User: The target is a DUF4426 domain-containing protein: MPRLISRSLALLALFALATSAPAAGNLAPQTSSQSSVTVKVTPQSLAGAEWAFELVFDTHTQDLKDEPLNSAVLVVDGGAPSAATDWKGDAPGGHHRKGVLRFKAPPGSAANVELRLKRPAESAPRVFRWQLR

The starting antibody Fv, with heavy (HC) and light (LC) chains each numbered sequentially, is: VH: EVQLQESGAELMKPGASVKISCKATGYDYTNLSIEWIKQRPGHSLEWIGEIITFANIIYYNEKVKGKVTFTADASSNTAYMQLSSLTSEDSAVYYCARTYRGRVYWGQGTTLTVSS VL: DIELTQSPATLSVTPGDSVSLSCRASQSAGNVVHWYQQKSHESPRLLIKYASTLESGIPSRFSGSGSGTDFTLSINSVETEDFGVYFCQQTEDFPLTFGGGTKLDIK

Co-folded model of the target and the binder:
């Protein structure tokens, strides 16, 4: 059952984005599966003053207590890390959580986008990347 | 204008602990993030980890787990790295580094010598 | 961990020569490889980021290329201030790692 869940989640984001913009393929969902927790990140909007990323957490074995507002940073073109400005999603707990994480857009054009998410008890962040050019 | 000033050289005995400081000076320090890098004589650079002070996030290289502790003092704009249970393998120059406005700044390095 | 292997270990050249320094990753690092210069008794200086983007203030005689596992730093017409050690660094995945370095010596 769980090994196919990632395809249905990716299907939602990919098809909507691919029909609207020439760079939509560059915004494909990125997935990290380790320690029995799968995290999928899909850029929602990287075109305005505020950037938005949908996060989906899935597990069969853990109680998901992440606080993404306090554990994620954005790095653009090798710049300094910046903090998230907003998180709106499912409450901590359970085996499936979904929400939207927002950041202030960096000045100028961006080519290399990196979102880092440090999960509880993990010593290094999970890293999600997009090349926009 | 932006500078990273590290604490002075240290001569330590095996088994001791040491705390190296990295003070950031300049116009804007509200987004202080400090990386720490080790360089043994005749060896390459080794990434130790990063403290992202404004987000209360710390990353460690797994190889230094239990050896190194990062802390920071926001009021003095200073990051600290403590090394415990020192051995001769810890003898190195230790750099702090920060990215600010698209440029990478490095401290001058702190030389640590551990001798029996 | 992504290991970076630099070659050659030492490269002896005459000012005016053009050189290429190699960095090979043990697994794909995409384009997330950066190049540093370290002169004797100095802290490292960033030259190239994201394989090919020249850092502001770095002379145009420096250039970078490559992706995946093979990366190259090129210096057109080496000048006397270019002698020192060159490191590649990957930031594709944690832990961040550096190559062993290439020493550029005067012949």
């Amino acid at each position: 059952m769980p090994r196919l869940i990632s395809r249905s989640l990716a299907l939602l984001a990919l098809f909507a984005l691919a029909t609207s913009a020439p760079a939509a393929g560059n915004l494909a969902p990125q997935t990290s599966s380790q320690s029995s927790v799968t995290v999928k990140v899909t850029p929602q909007s990287l075109a305005g003053a505020e950037w938005a990323f949908e996060l989906v957490f899935d597990t069969h074995t853990q109680d998901l207590k992440d606080e993404p507002l306090n554990s994620a940073v954005l790095v653009v073109d090798g710049g300094a890390p910046s903090a998230a400005t907003d998180w709106k999603g499912d409450a901590p707990g359970g085996h499936h959580r979904k929400g939207v994480l927002r950041f202030k857009a960096p000045p100028g054009s961006a080519a290399n986008v990196e979102l880092r998410l440090k999960r509880p008890a993990e010593s290094a962040p999970r890293v999600f990347r997009w090349q926009l050019r | 204008e932006v500078q990273l000033q590290e604490s002075g050289a240290e001569l330590m005995k095996p088994g001791a602990s040491v705390k190296i400081s990295c003070k950031a000076t300049g116009y804007d320090y509200t987004n202080l993030s400090i990386e720490w890098i080790k360089q043994r004589p005749g060896h390459s650079l080794e990434w130790i980890g990063e403290i992202i002070t404004f987000a209360n996030i710390i990353y460690y290289n797994e190889k230094v787990k239990g050896k190194v502790t990062f802390t920071a003092d926001a009021s003095s704009n200073t990051a600290y790295m403590q090394l415990s249970s020192l051995t001769s393998e810890d003898s190195a120059v230790y750099y702090c580094a920060r990215t600010y406005r698209g440029r990478v700044y490095w401290g001058q390095g702190t030389t640590l010598t551990v001798s029996s | 961990d992504i290991e970076l292997t630099q070659s050659p270990a030492t490269l002896s050249v005459t000012p005016g020569d053009s050189v290429s320094l190699s960095c090979r990753a043990s697994q794909s690092a995409g384009n997330v490889v950066h190049w540093y210069q370290q002169k004797s008794h100095e802290s490292p200086r960033l030259l190239i980021k994201y394989a090919s983007t020249l850092e502001s203030g770095i002379p145009s005689r420096f250039s970078g290329s490559g992706s995946g596992t093979d990366f190259t730093l090129s210096i057109n017409s080496v000048e006397t201030e270019d002698f020192g050690v060159y490191f590649c660094q990957q930031t594709e995945d944690f832990p961040l790692t550096f190559g062993g370095g290439t020493k550029l010596d005067i012949k």

Expert: All structures and binding changes here are computed predictions, with no measurement to confirm them.

User: What happens with HC phenylalanine 54 to tryptophan and HC isoleucine 58 to arginine?

Expert: This variant is predicted to bind far worse than its parent, the best design so far. In CDR-H2, Phe54 lies against target Pro81, Ser82 and Ala83, while the Ile58 backbone hydrogen-bonds to target Lys118. The variant cannot be placed reliably, so its contacts are unknown. Extra ring bulk or a positive charge near target Lys118 could be responsible.

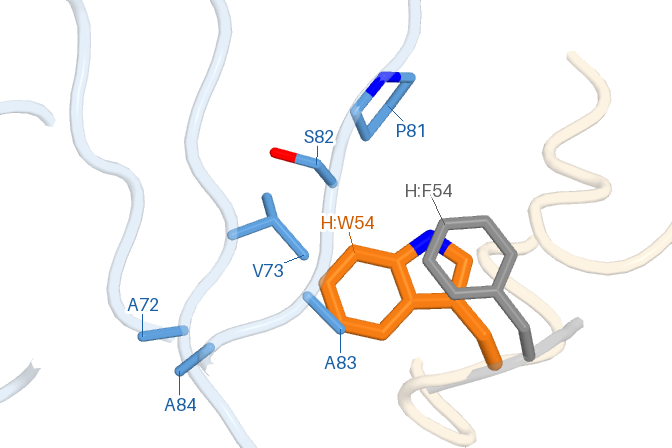
HC phenylalanine 54 to tryptophan is overlaid on the parent's pose, with the old side chain gray, the new one orange, and target residues including Pro81, Ser82 and Ala83 blue. Only one of the repeated predictions is pictured each time, with dashes for its possible hydrogen bonds; some don't hold up in repeat predictions, and the text doesn't count them.

User: What about LC phenylalanine 94 to tyrosine?

Expert: It ranks far lower than the parent. This CDR-L3 ring sits among target Arg116, Ala124, Pro125 and Val127. Tyrosine adds only a hydroxyl, yet no dependable pose emerges, which suggests that the site lacks room or a hydrogen-bond partner for it.

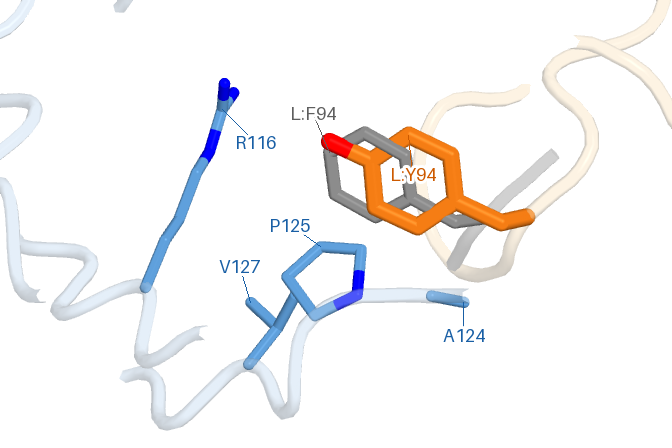
LC phenylalanine 94 to tyrosine is shown with target Arg116, Ala124, Pro125 and Val127.

User: And HC isoleucine 52 to valine with LC threonine 91 to serine?

Expert: The pair is predicted to bind far more weakly. In CDR-H2, Ile52 touches target Val73 and Pro81, but valine reaches only Pro81. In CDR-L3, serine keeps the backbone hydrogen bond to target Arg129. Elsewhere, HC Thr99 loses contact with target Ala80, and LC Asn31 loses its bond to target Asn112. Looser nonpolar packing is a plausible cause, though neither replacement is tested alone.

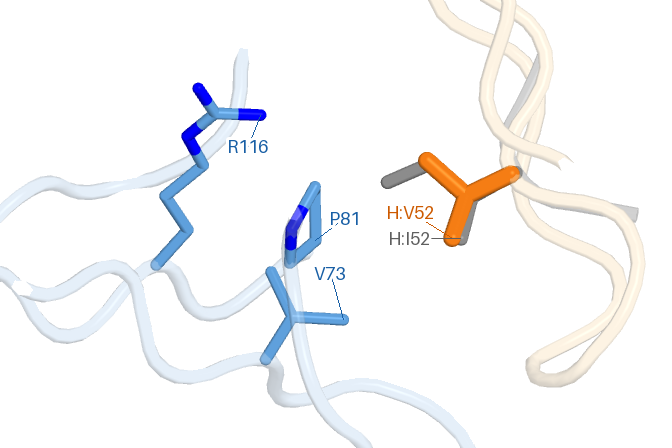
HC isoleucine 52 to valine is shown with target Val73, Pro81 and Arg116.

User: How does HC tyrosine 59 to phenylalanine fare with HC threonine 99 to phenylalanine?

Expert: It ranks far lower, and its placement is uncertain. The parent's Tyr59, in CDR-H2, rests against target Arg116, Lys118 and Pro125, and Thr99, in CDR-H3, meets target Gly79 and Ala80. The missing hydroxyl may matter, or a large ring at HC 99 may crowd the target loop.

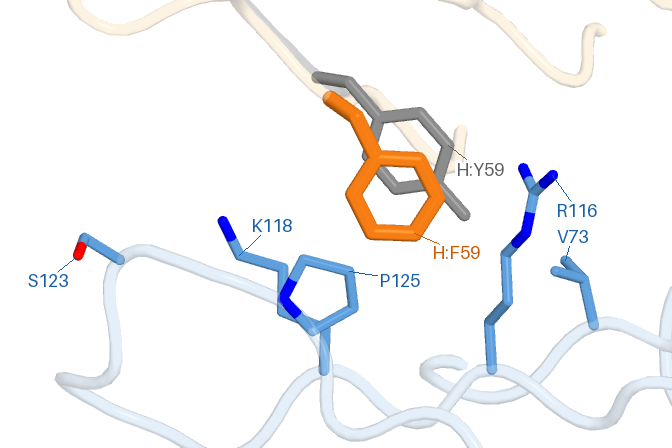
HC tyrosine 59 to phenylalanine is shown with target residues including Arg116, Lys118 and Pro125.

User: What about HC glutamate 50 to leucine with HC tyrosine 59 to asparagine?

Expert: Predicted binding is far worse. Leucine cannot form the salt bridge that Glu50, in CDR-H2, makes with target Arg116, and asparagine lacks the ring that lies against that same arginine. No trustworthy pose is available, but losing both kinds of support is a likely explanation.

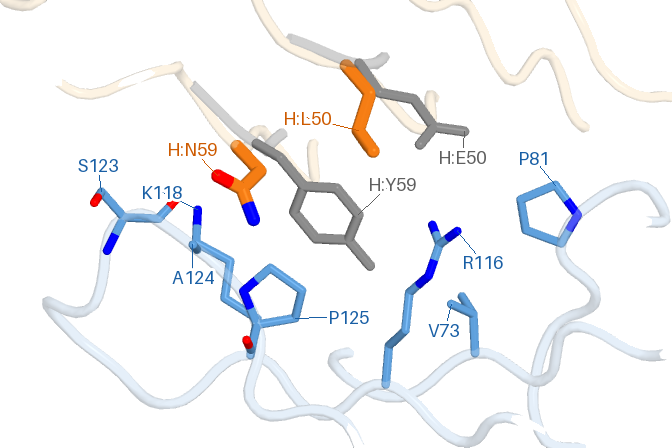
HC tyrosine 59 to asparagine and glutamate 50 to leucine are overlaid on the parent's pose near target Arg116, Lys118 and Pro125.

User: And HC threonine 99 to alanine with LC threonine 91 to leucine?

Expert: This variant ranks about level with the parent, which stays. HC Ala99 still touches target Gly79, though no longer Ala80. LC Leu91 preserves the bond to target Arg129, presumably because that bond uses the antibody's backbone.

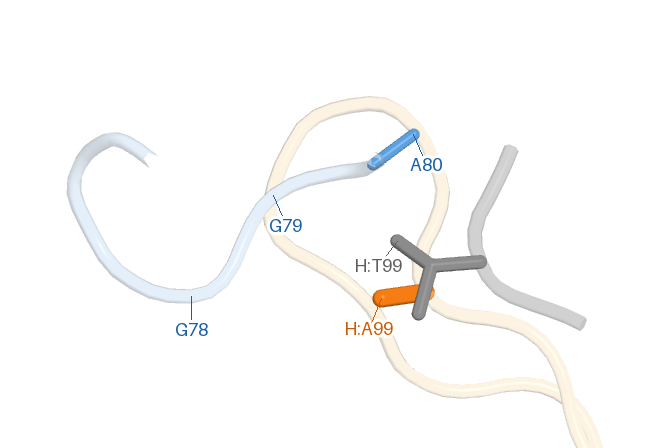
HC threonine 99 to alanine is shown with target Gly78, Gly79 and Ala80.

User: What comes of HC tyrosine 59 to lysine with LC tyrosine 50 to arginine?

Expert: The variant is predicted to bind far more weakly and has no reliable pose. In CDR-L2, Tyr50 lies against target Asp77, Gly78 and Asn112 and hydrogen-bonds to the Gly78 backbone. Both replacements trade an interface ring for a flexible, positive side chain, and HC Lys59 may also be repelled by target Arg116 and Lys118.

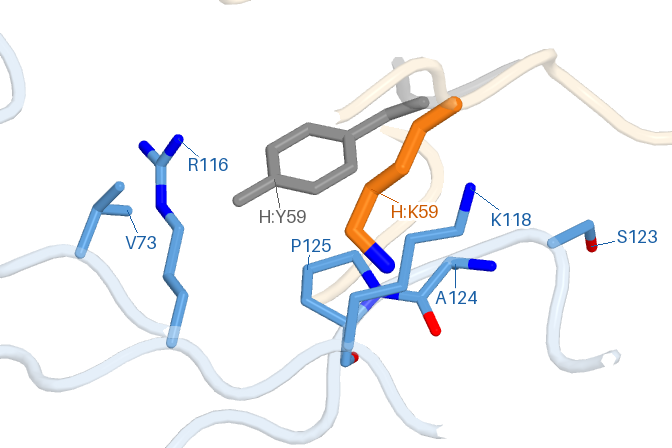
HC tyrosine 59 to lysine is overlaid on the parent's pose near target Arg116, Lys118 and Pro125.

User: What does HC isoleucine 58 to leucine do?

Expert: Predicted binding is essentially unchanged, and the parent stays. Either residue bonds to target Lys118 through its own backbone, so the branching of the side chain probably matters little.

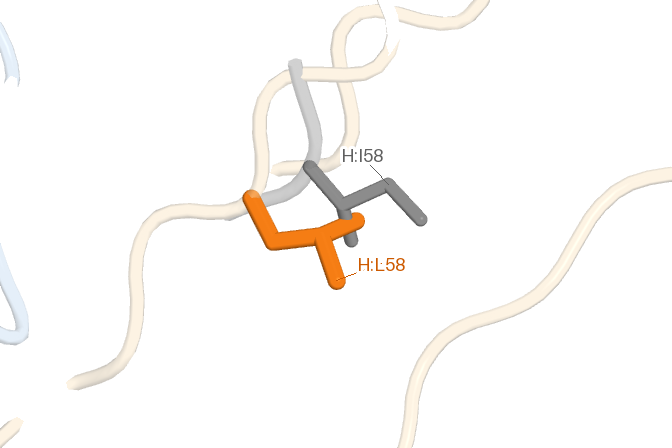
HC isoleucine 58 to leucine is shown, with no target residue near enough to draw.

User: How about LC glutamate 92 to glutamine with LC leucine 96 to arginine?

Expert: This variant ranks higher and becomes the parent. In CDR-L3, Gln92 keeps the backbone bond to target Arg129 and exchanges the salt bridge for a neutral hydrogen bond. LC Leu96 has no steady target contact, whereas Arg96 brings positive charge close to target Arg116 and Arg129. Both changes would ordinarily look unfavorable, so the contacts do not explain the gain.

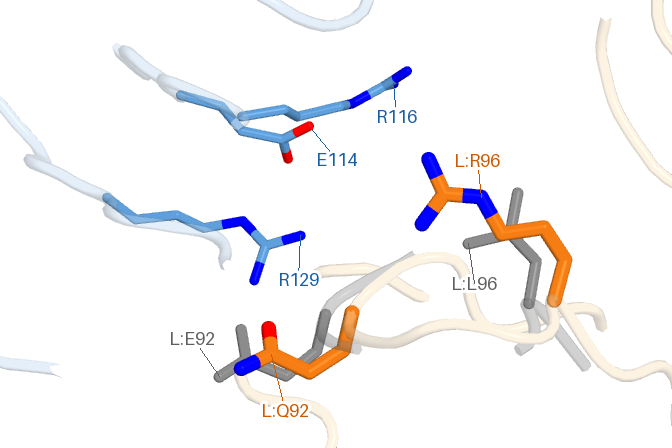
LC glutamate 92 to glutamine and leucine 96 to arginine are shown with target Glu114, Arg116 and Arg129.

User: And HC alanine 55 to lysine?

Expert: It is predicted to bind more tightly and is carried forward. Alanine at this CDR-H2 position only grazes target Asn70 and Val73, while lysine hydrogen-bonds to Asn70. Contacts also appear between HC Ile57 and target Lys118, and between LC Phe94 and target Ala124. The longer side chain probably helps by reaching a polar partner that alanine cannot use.

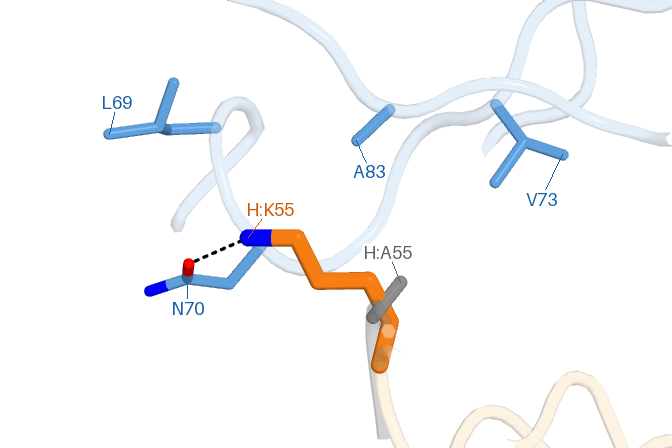
HC alanine 55 to lysine is shown with target Leu69, Asn70, Val73 and Ala83.

User: What about reverting LC arginine 96 to leucine?

Expert: It ranks about the same, so the parent keeps Arg96. Leucine removes the like charge near target Arg116 and Arg129 but makes no lasting contact, and LC Phe94 loses target Ala124. Arginine thus seems dispensable, which points to LC Gln92 as the likelier source of that pair's gain.

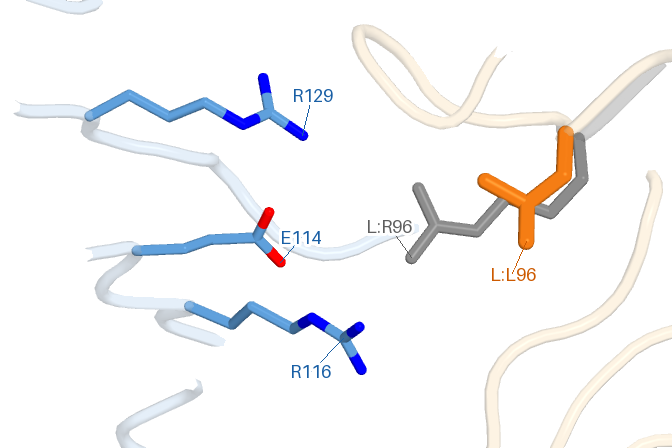
LC arginine 96 to leucine is shown with target Glu114, Arg116 and Arg129.

User: What happens with HC isoleucine 34 to methionine and HC threonine 99 to glycine?

Expert: Predicted binding holds steady, and neither is kept. Position 34, in CDR-H1, has no stable target contact either way. HC Thr99 touches target Gly79 in this parent, while glycine instead forms a backbone-to-backbone bond with Ala80. HC Lys55 settles against target Asn70 and LC Asn31 bonds to target Asn112, but HC Ile57, HC Glu62 and LC Phe94 lose contacts with target Lys118, Ser123 and Ala124, respectively. The gains and losses may cancel.

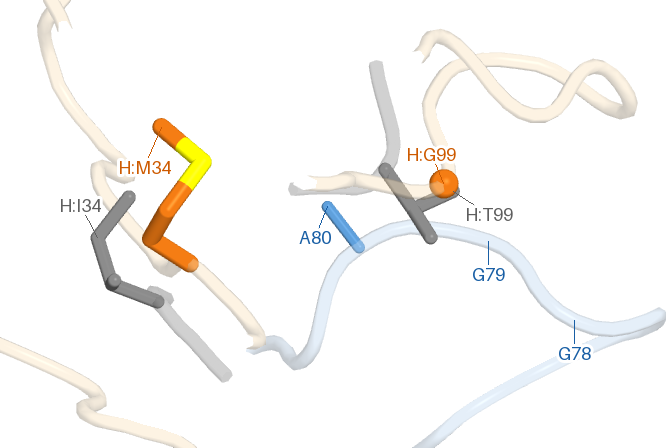
HC threonine 99 to glycine and isoleucine 34 to methionine are shown with target Gly78, Gly79 and Ala80.

User: And HC threonine 99 to alanine with LC glutamate 55 to leucine?

Expert: This variant is predicted to bind better and becomes the parent. HC Ala99 retains the contact with target Gly79, and LC 55, in CDR-L2, has no steady target contact before or after. Elsewhere, LC Asn31 gains a hydrogen bond to target Asn112, and LC Lys49 gains one to the target's Asp77 backbone, while HC Ile57 parts from target Lys118 and LC Phe94 from target Ala124. Removing the glutamate might free Lys49, but neither replacement can be credited alone.

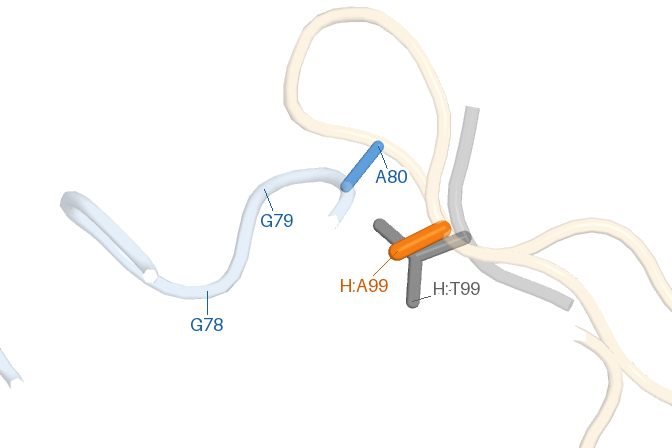
HC threonine 99 to alanine is shown beside target Gly78, Gly79 and Ala80.

User: How does HC isoleucine 57 to asparagine fare with LC asparagine 31 to aspartate?

Expert: It ranks far lower and is dropped. In CDR-H2, Ile57 rests on target Ser71, whereas asparagine merely brushes that area. In CDR-L1, aspartate loses the hydrogen bond to target Asn112 and only skims it and Gln131. HC Lys55, Ile58 and Tyr59 also lose their links to target Asn70, Lys118 and Arg116, respectively, suggesting a wider loosening of CDR-H2.

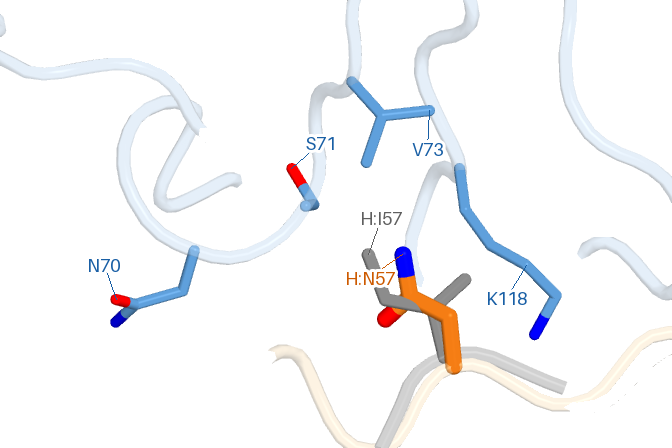
HC isoleucine 57 to asparagine is shown with target Asn70, Ser71, Val73 and Lys118.

User: What about HC isoleucine 58 to threonine with LC tyrosine 50 to leucine?

Expert: The pair is predicted to bind more weakly, so the parent stays. HC Thr58 keeps the backbone bond to target Lys118, but LC Leu50 holds none of tyrosine's contacts. The pose shifts, and LC Asn31, Val32 and Lys49 lose their links to target Asn112, Arg129 and Asp77. HC Asn31 gains a bond to the target's Pro81 backbone and HC Ile57 meets target Lys118, apparently too little to offset the LC losses.

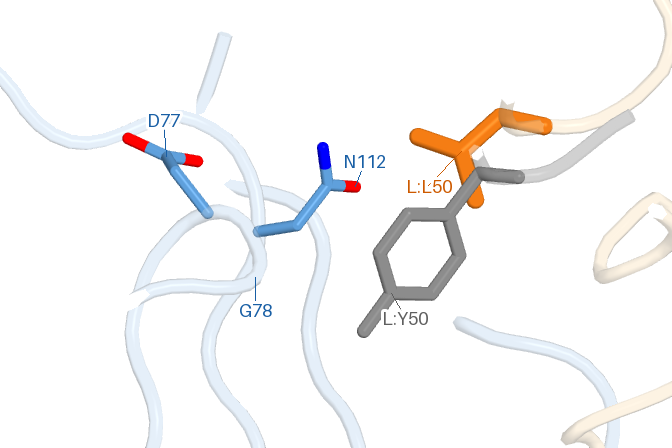
LC tyrosine 50 to leucine is shown with target Asp77, Gly78 and Asn112.

User: Which design is best overall?

Expert: It carries HC Lys55 and Ala99 with LC Leu55, Gln92 and Arg96. It ranks far higher than the start, and its interface is confidently predicted. Its sequence is: VH: EVQLQESGAELMKPGASVKISCKATGYDYTNLSIEWIKQRPGHSLEWIGEIITFKNIIYYNEKVKGKVTFTADASSNTAYMQLSSLTSEDSAVYYCARAYRGRVYWGQGTTLTVSS VL: DIELTQSPATLSVTPGDSVSLSCRASQSAGNVVHWYQQKSHESPRLLIKYASTLLSGIPSRFSGSGSGTDFTLSINSVETEDFGVYFCQQTQDFPRTFGGGTKLDIK

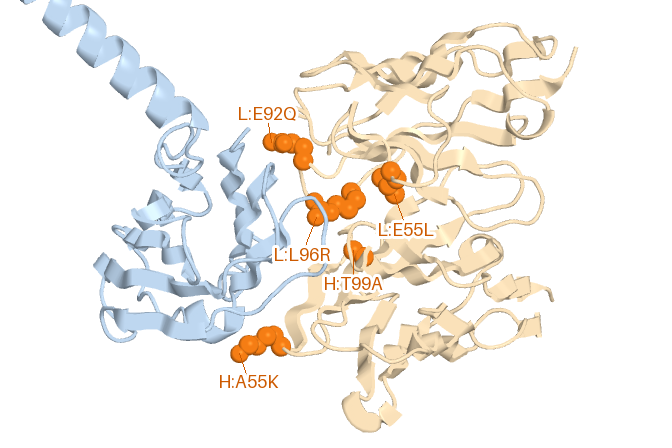
The final complex is shown with the target pale blue, the binder pale orange and the side chains that differ from the start as orange spheres.

User: What does this target want from a binder?

Expert: The predictions favor keeping the aromatic contacts: HC Phe54 against target Pro81 to Ala83, HC Tyr59 and LC Phe94 around target Arg116 and Pro125, and LC Tyr50 on target Asp77 and Gly78. They also favor acidic HC Glu50 opposite target Arg116, nonpolar HC Ile52 and Ile57, and a neutral amide at LC 31. Of these, only LC Phe94 is tested alone, so the rest are inferred from paired replacements.

The clearest predicted gain comes from a long hydrogen-bond donor, lysine, at HC 55 reaching target Asn70. Glutamine at LC 92 probably suits target Arg129, and HC Ala99 with LC Leu55 is favored as a pair. HC 58 and LC 91 bond through their backbones and can accept leucine, while HC 99 accommodates small residues.

The predictions argue against adding a hydroxyl at LC 94. Less certainly, they disfavor enlarging HC 54 or HC 99, trimming HC 52, making HC 57 polar or LC 31 acidic, and replacing the tyrosine at HC 59 or LC 50.